# Fitting a nanobody to a RelE/ParE family toxin

The site on this bacterial type II toxin-antitoxin system toxin, of the RelE/ParE family, poses a mixed chemical problem. A binder must cover greasy side chains, satisfy the backbone of an exposed strand and accommodate positively charged arginines, all on one face. The structures and outcomes here come from a structural model: plausible predictions, with no measurement behind them.

Target: MSRAYEVEFELSAMKALRRIRRADQQRILRAAHALGDDPRPDGCKKLTGAEGYRVRVGNYRIVYLVEDAVRIVTVTRIGHRREVYDR

Starting nanobody: QVQLQESGGGLVQAGGSLRLSCAASGSSLSFWFEGWYRQAPGKEREFVAAIISGGIYVYADSVKGRFTISRDNAKNTVYLQMNSLKPEDTAVYYCAVDLDDDGGYDYWGQGTQVTVSS

Predicted complex (target, then binder):
């Protein structure tokens, strides 16, 4: 059983979360908490051309970094799958 | 319905430490966001640190590594431990909370002054 990781948000990710509907916030927060128990869950993907990983939560993606040596997960971005089309 | 009382502010020399407290009172206290903001004279209020859903931490870049937010669930109190204080940390510090319900209603404290002398 893996050791727990501390989960942190970058400020930009927290601001994005606050703009999201409460019901979706709850699902996203449950997924973010779960990264503390398993930072590479089923369905995560390593980013191509950038450092870090992403997981999908409904219509949203959580982008995060994992620092195994210090056991920290940092959520760097929360975004809607169709952000390009939401302009 | 929810009242927040900050305490622990004061005057401190640069390099010193302070611990701020935010005690919440009222009925059925369940918060998804508990945080600290600050406002210096002539500046906009800025985010400092928060606890989200009781276990996810957020820090502004300017305080990361120096400030630590924590919670005592038994006392319904959020703390901000401020170490290695700098004159630019001088501000009125406010605590704020958002309830778990879908109301989206924010509660704010009255603020506590922190002054860091060089």
């Amino acid at each position: 059983m893996s050791r727990a990781y501390e989960v942190e948000f970058e400020l930009s990710a927290m601001k994005a979360l606050r703009r999201i509907r409460r019901a979706d916030q709850q699902r996203i927060l449950r997924a973010a908490h779960a990264l503390g128990d398993d930072p590479r869950p089923d369905g995560c993907k390593k980013l191509t051309g950038a450092e870090g990983y992403r997981v999908r939560v409904g219509n949203y993606r959580i982008v995060y970094l994992v620092e195994d040596a210090v056991r920290i997960v940092t959520v760097t971005r929360i975004g809607h799958r169709r952000e390009v089309y939401d302009r | 319905q929810v009242q927040l009382q900050e305490s622990g502010g004061g005057l401190v020399q640069a390099g010193g430490s302070l611990r701020l407290s935010c005690a919440a009172s009222g009925s059925s206290l369940s918060f998804w966001f508990e945080g600290w903001y600050r406002q210096a004279p002539g500046k906009e209020r800025e985010f400092v640190a928060a606890i989200i859903s009781g276990g996810i931490y957020v820090y502004a870049d300017s305080v990361k590594g120096r400030f630590t937010i924590s919670r005592d669930n038994a006392k319904n109190t959020v703390y901000l431990q401020m170490n290695s204080l700098k004159p630019e940390d001088t501000a009125v510090y406010y605590c704020a909370v958002d309830l778990d319900d879908d109301g989206g209603y924010d509660y704010w404290g009255q603020g506590t002054q922190v002054t860091v002398s060089s």

Residues are numbered sequentially along each chain, not by an antibody scheme. At the start, the nanobody's CDR2 lies along the target strand V7 to F9 and reaches the helical residues M14, L17, L29 and H33. CDR1 meets target M14, R18 and Q25, while CDR3 aspartates pair with target R18 and R22. Each candidate is made from the best design so far and compared with it.

## CDR2 and the hydrophobic patch

The first candidate combines F33Y in CDR1 with V58M in CDR2, and is predicted to bind much worse. Originally, F33 rests against target M14 and R18, and V58 against target F9 and M14. The variant cannot be placed reliably, so the effects of the added hydroxyl and the longer methionine remain unresolved.

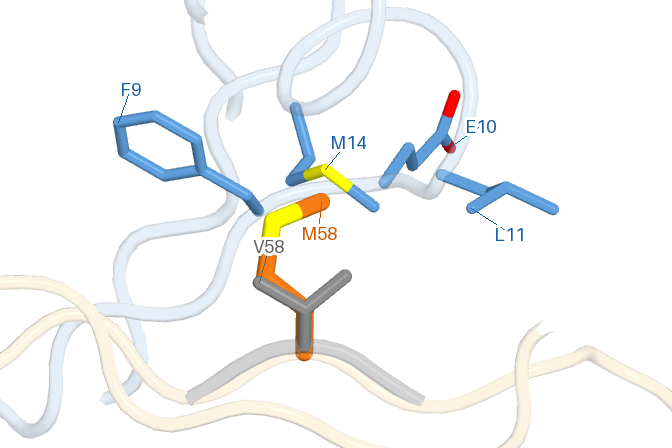
V58M, laid onto the earlier pose near target F9, L11 and M14, with the old side chain gray, the new one orange and target residues blue. Here and below, any dashes link polar atoms that lie close in one sampled model; the description keeps to bonds found in a majority of the models.

With I52V alone, the modelled interaction gets far weaker. Binder I52 sits among target F9, M14, L17 and L29, whereas the valine variant has no dependable binding position. Removing just one carbon probably leaves this hydrophobic patch underfilled.

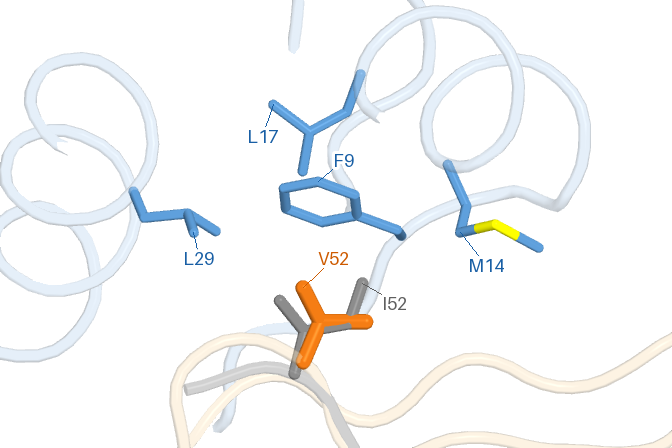
I52V, laid onto the earlier pose near target F9, M14, L17 and L29.

The same shortening at another position, I56V, sharply reduces predicted binding. The isoleucine contacts target V7, F9 and H33, bridging strand and helix. With valine the placement becomes uncertain, perhaps because it cannot span that gap.

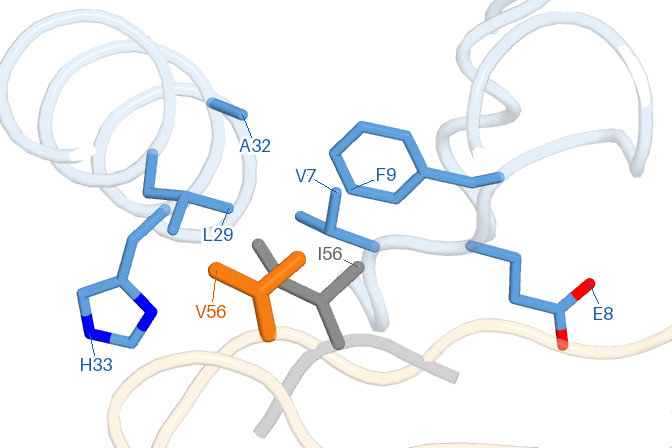
I56V beside target V7, F9, L29 and H33.

G55M together with V58F is predicted to bind far worse. Binder G55 only grazes target V7 and H33, while V58 lies against target F9 and M14. No convincing complex emerges. Losing glycine's flexibility or crowding the patch with a ring could each be responsible.

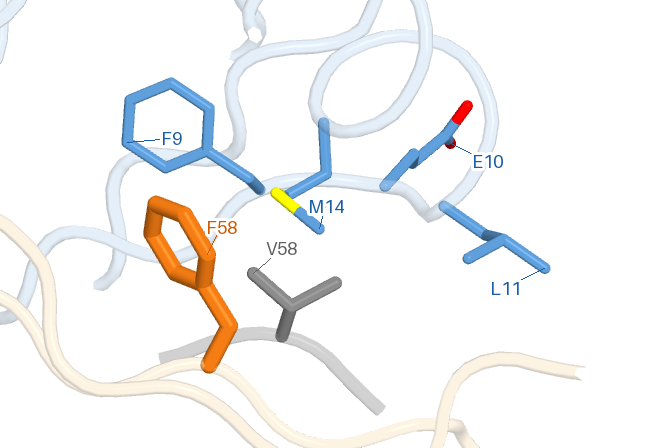
V58F beside target F9, L11 and M14.

Combining S53L, I56E and D100S makes the modelled interaction much weaker. S53 has little contact with target L29 and H33, but I56E puts a charge in nonpolar surroundings, and D100S removes a salt bridge partner of target R22. Either might explain why the model cannot settle on an arrangement.

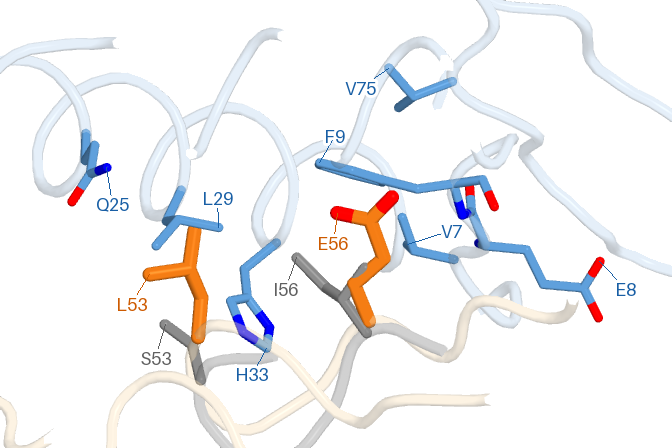
I56E and S53L, laid onto the earlier pose near target V7, F9, L29 and H33.

Next comes I56W, and predicted binding falls steeply. The isoleucine's fit against target V7, F9 and H33 gives way to an uncertain placement. Since both valine and tryptophan fare badly, this space seems to select for shape as well as hydrophobicity. The starting nanobody remains the best design so far.

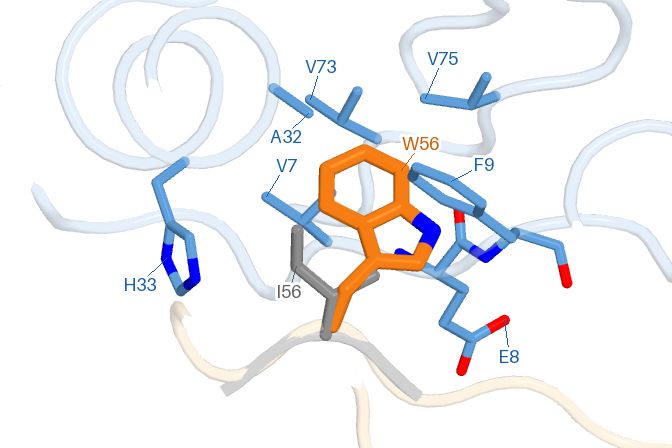
I56W, laid onto the earlier pose near target V7, F9, A32 and H33.

## The strand edge and the CDR2 turn

S53I with Y57T is predicted to bind better, and both replacements are carried forward. Position 53 goes from brushing target L29 and H33 to brushing only L29. Position 57 keeps its backbone hydrogen bonding to target F9, though not to V7 in this model. These contacts do not explain the gain. Threonine's preference for strands may help, but neither replacement is tested alone.

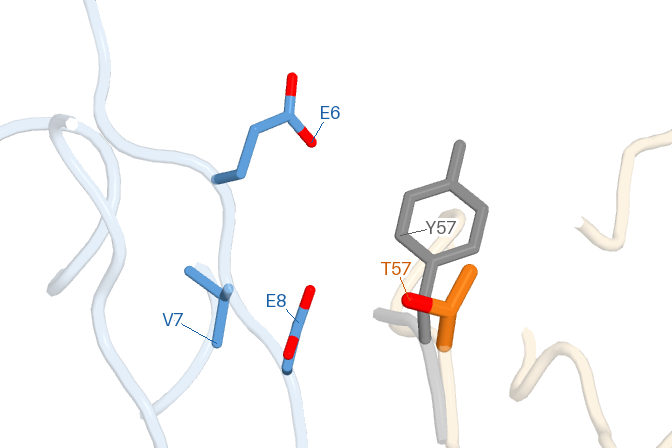
Y57T beside target E6, V7 and E8.

With G54Y, the modelled interaction gets much stronger. Glycine offers a backbone hydrogen bond to target H33, whereas tyrosine lays its ring against target L29, R30 and H33. Binder I53 also settles onto target L29, while I52 loses contact with target F9. Covering more of the helix probably accounts for the gain, and Y54 is kept.

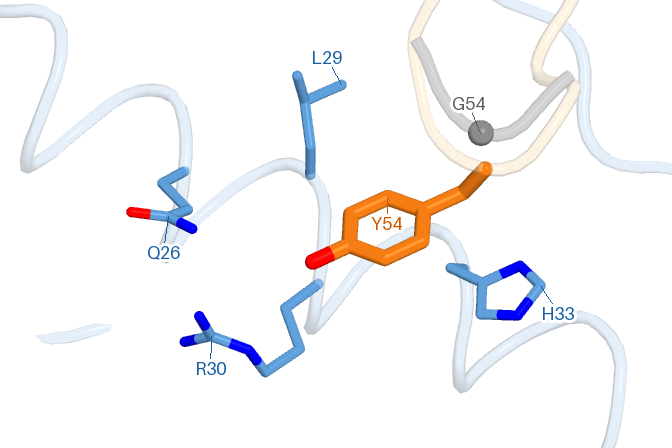
G54Y beside target Q26, L29, R30 and H33.

## The charged residues and their neighbours

F33Y, Y59R and D100E together improve predicted binding. Binder Y33 retains the phenylalanine's contacts with target M14 and R18, adds L17, and hydrogen bonds to Q25, which loses its bond to binder W32. R59 forms a salt bridge with target E8, which tyrosine only skimmed. D100 has by now drifted to the margin of target R22, and E100 makes a backbone hydrogen bond to it. Binder I52 also gains contact with target M14.

All three replacements are kept, with no way to divide the credit. F33Y is evidently acceptable here, which casts suspicion on V58M in the first candidate, although the background differs.

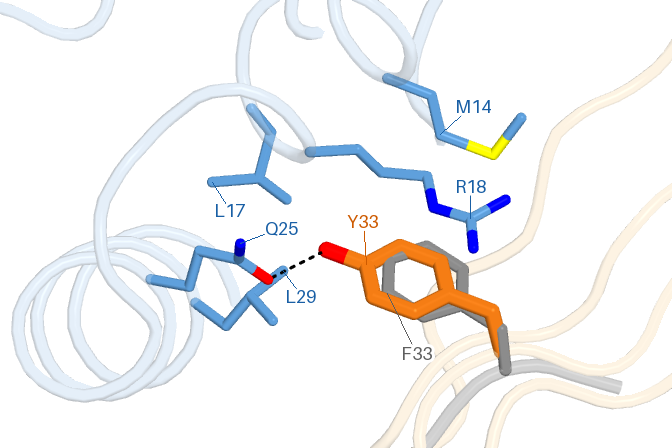
F33Y beside target M14, L17, R18 and Q25.

D98E leaves predicted binding about the same, so D98 stays. Either acid forms salt bridges with target R18 and R22. Binder Y33 loses its contacts with target L17 and Q25, and F47 its contact with target M14, at no evident net cost. Charge may matter more than length at position 98.

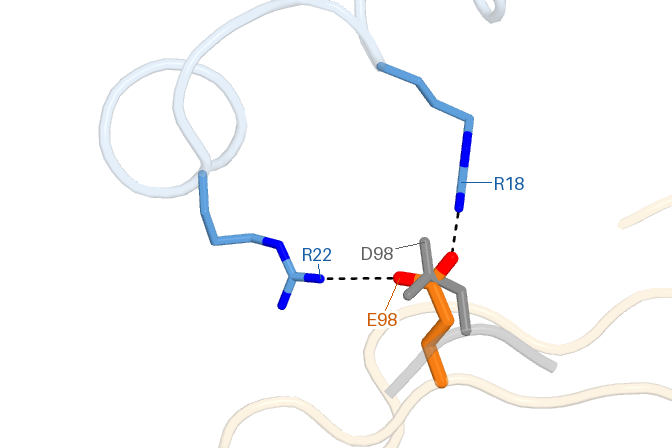
D98E beside target R18 and R22.

A candidate with T57V, D98F and Y105W is predicted to bind far worse. F98 leans on target R18 but cannot make the aspartate's salt bridges, the likeliest cause. V57 keeps backbone bonding to target F9 but loses that to V7, which T57 makes in the best design so far. Binder I56 also leaves target H33. Neither residue at 105 holds a steady contact.

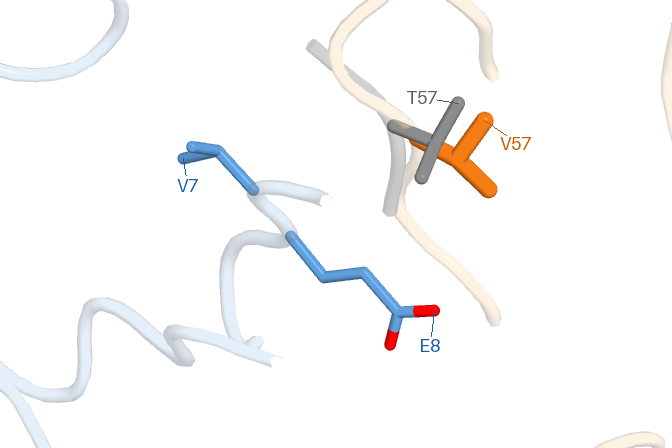
T57V beside target V7 and E8.

The modelled interaction gets weaker with I52F and R59Y. The ring at 52 adds target L17 and R18 to the isoleucine's M14 and L29, but binder Y33 loses target M14, L17 and its bond to Q25, which passes to W32. Y59 gives up the salt bridge to target E8. The new ring may be displacing a useful neighbour, though the lost charge pair could matter as much.

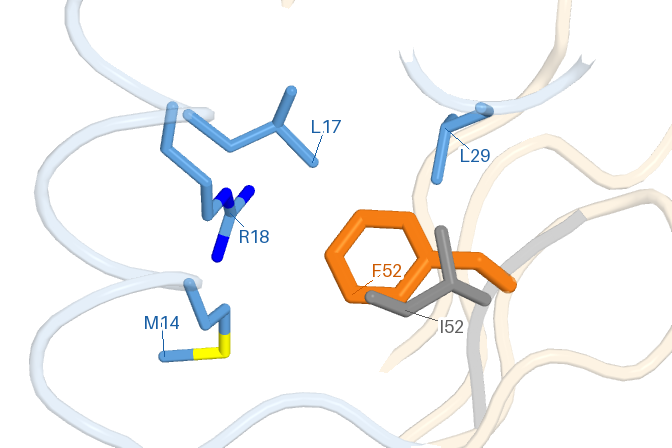
I52F beside target M14, L17, R18 and L29.

W32D is predicted to bind worse. Tryptophan covers target R22, Q25 and Q26, while aspartate offers only a salt bridge to R22. Binder Y33 also loses target L17, and I52 loses target M14. An exposed charge pair apparently cannot make up for the ring's broad contact.

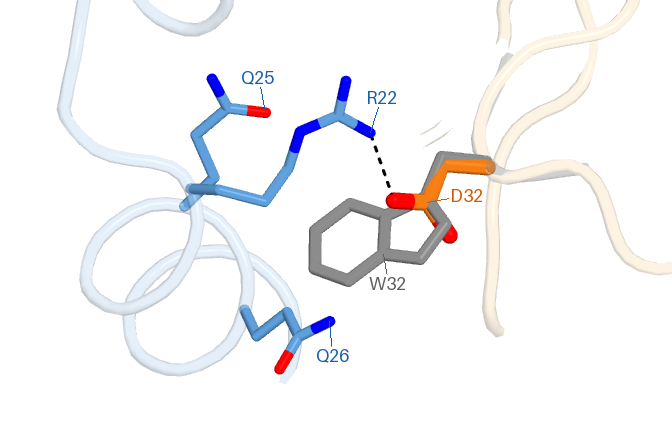
W32D beside target R22, Q25 and Q26.

For Y105F, predicted binding is essentially unchanged, and tyrosine is retained. Y105 has no lasting contact with the target, and F105 only brushes target R18, so the hydroxyl seems to contribute little.

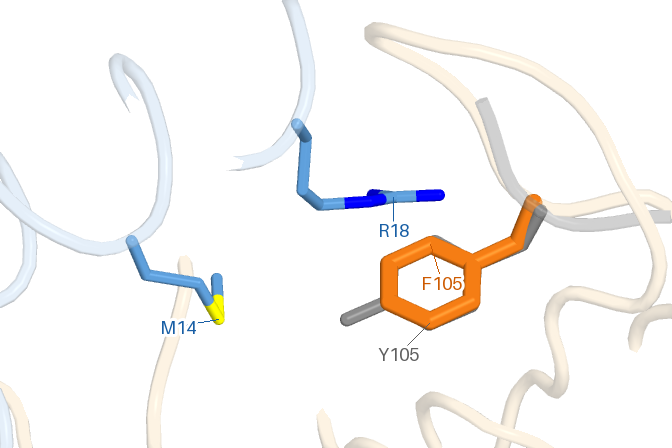
Y105F near target M14 and R18.

## The H33 helix and the CDR3 periphery

Y54R reduces predicted binding. Arginine keeps contact with target H33 but gives up the tyrosine's packing against L29 and R30, and brings its own positive charge close to R30. Binder T57 loses its backbone bond to target V7, while I52 regains target F9. Repulsion and lost ring contact probably both contribute.

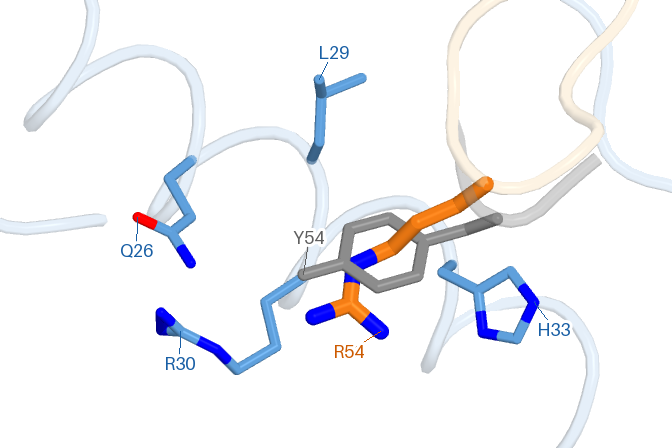
Y54R beside target L29, R30 and H33.

With I56F, R59N and D102K, the modelled interaction gets far weaker. F56 keeps most of the isoleucine's partners, exchanging target E8 for A32. N59 loses the salt bridge to target E8, and K102 lacks even the aspartate's slight contact with target R22. Binder W32 loses target Q26, and Y33 loses target L17 and Q25. The larger ring may shift the nanobody, but no single cause is isolated.

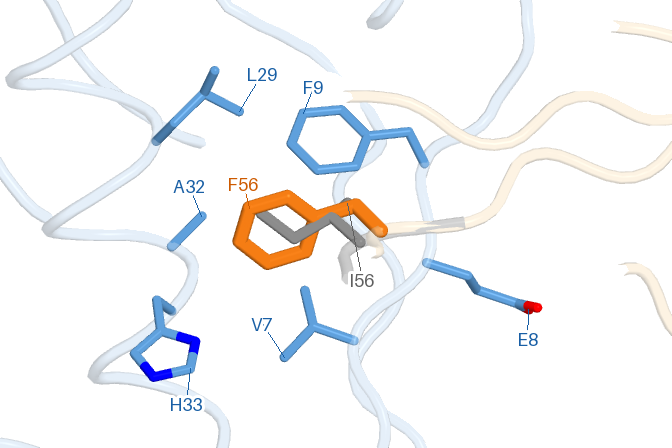
I56F beside target V7, F9, L29, A32 and H33.

I56R paired with R59T is predicted to bind much worse. It puts a charge where isoleucine fits against target V7, E8, F9, L29 and H33, and removes the salt bridge partner of E8. The variant has no trustworthy placement, and either replacement could be the reason.

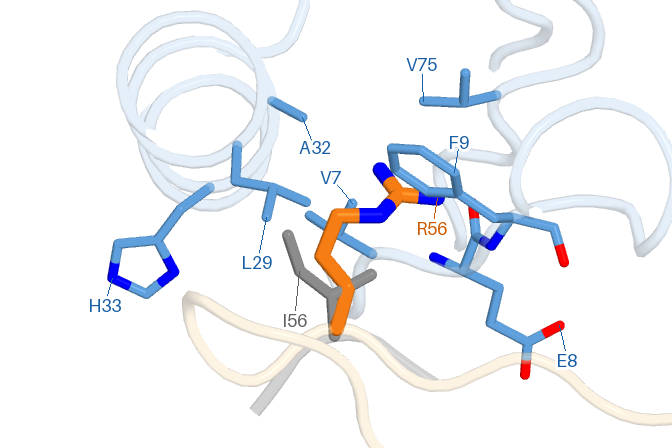
I56R, laid onto the earlier pose near target V7, F9, L29 and H33.

G104R makes no appreciable difference to predicted binding and is not adopted. Glycine just skims target R18, and arginine makes no steady contact, which presumably spares it from repulsion.

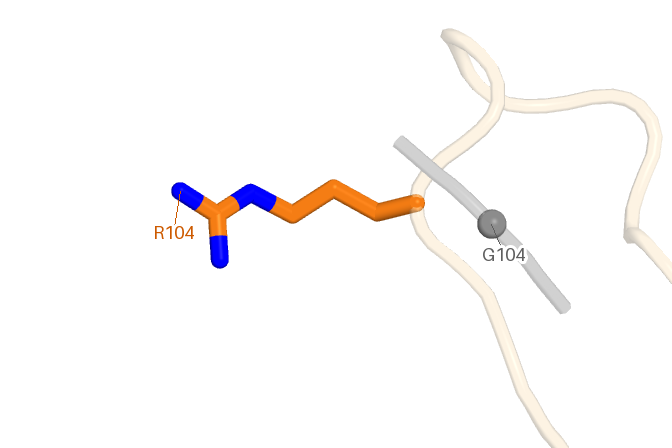
G104R, with the old binder laid onto the new pose and no target residue close enough to be drawn.

## What this target wants

The best design overall carries F33Y, S53I, G54Y, Y57T, Y59R and D100E. It is predicted to bind far better than the starting nanobody, and its interface is modelled with confidence.

Final nanobody: QVQLQESGGGLVQAGGSLRLSCAASGSSLSFWYEGWYRQAPGKEREFVAAIIIYGITVRADSVKGRFTISRDNAKNTVYLQMNSLKPEDTAVYYCAVDLEDDGGYDYWGQGTQVTVSS

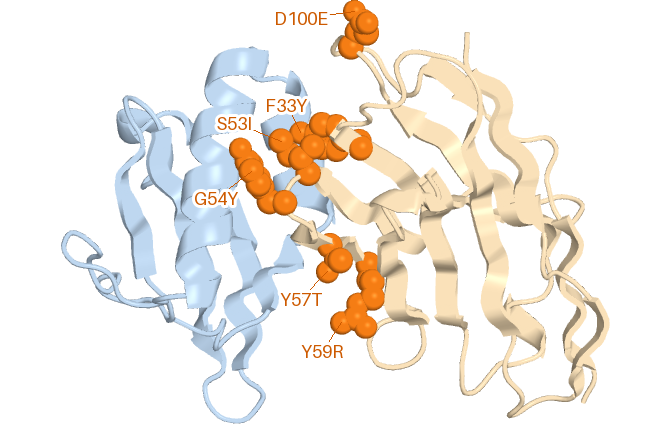
The final complex, with the target pale blue, the binder pale orange and side chains that differ from the start as orange spheres.

The predictions favor a closely fitted hydrophobic centre. Binder I52, I53, I56 and V58, with framework F47, cover target V7, F9, L11, M14 and L29, while the backbone of binder T57 pairs with the target strand. The case for isoleucine is clearest at 52 and 56, where even valine is costly. Position 58 is varied only alongside other replacements.

Around that centre, they favor aromatic rings: binder Y54 against target L29, R30 and H33, W32 across target R22, Q25 and Q26, and Y33 against target M14, L17 and R18. Y54 is the one gain traced to a single replacement. The favored charges are an acid at binder 98 for target R18 and R22 and, less certainly, R59 for target E8 and E100 near target R22.

The predictions argue against shrinking, enlarging or charging binder position 56, placing a positive charge beside target R30, and trading the ring at binder 32 for a salt bridge. Binder positions 104 and 105 show no gain from the replacements tried.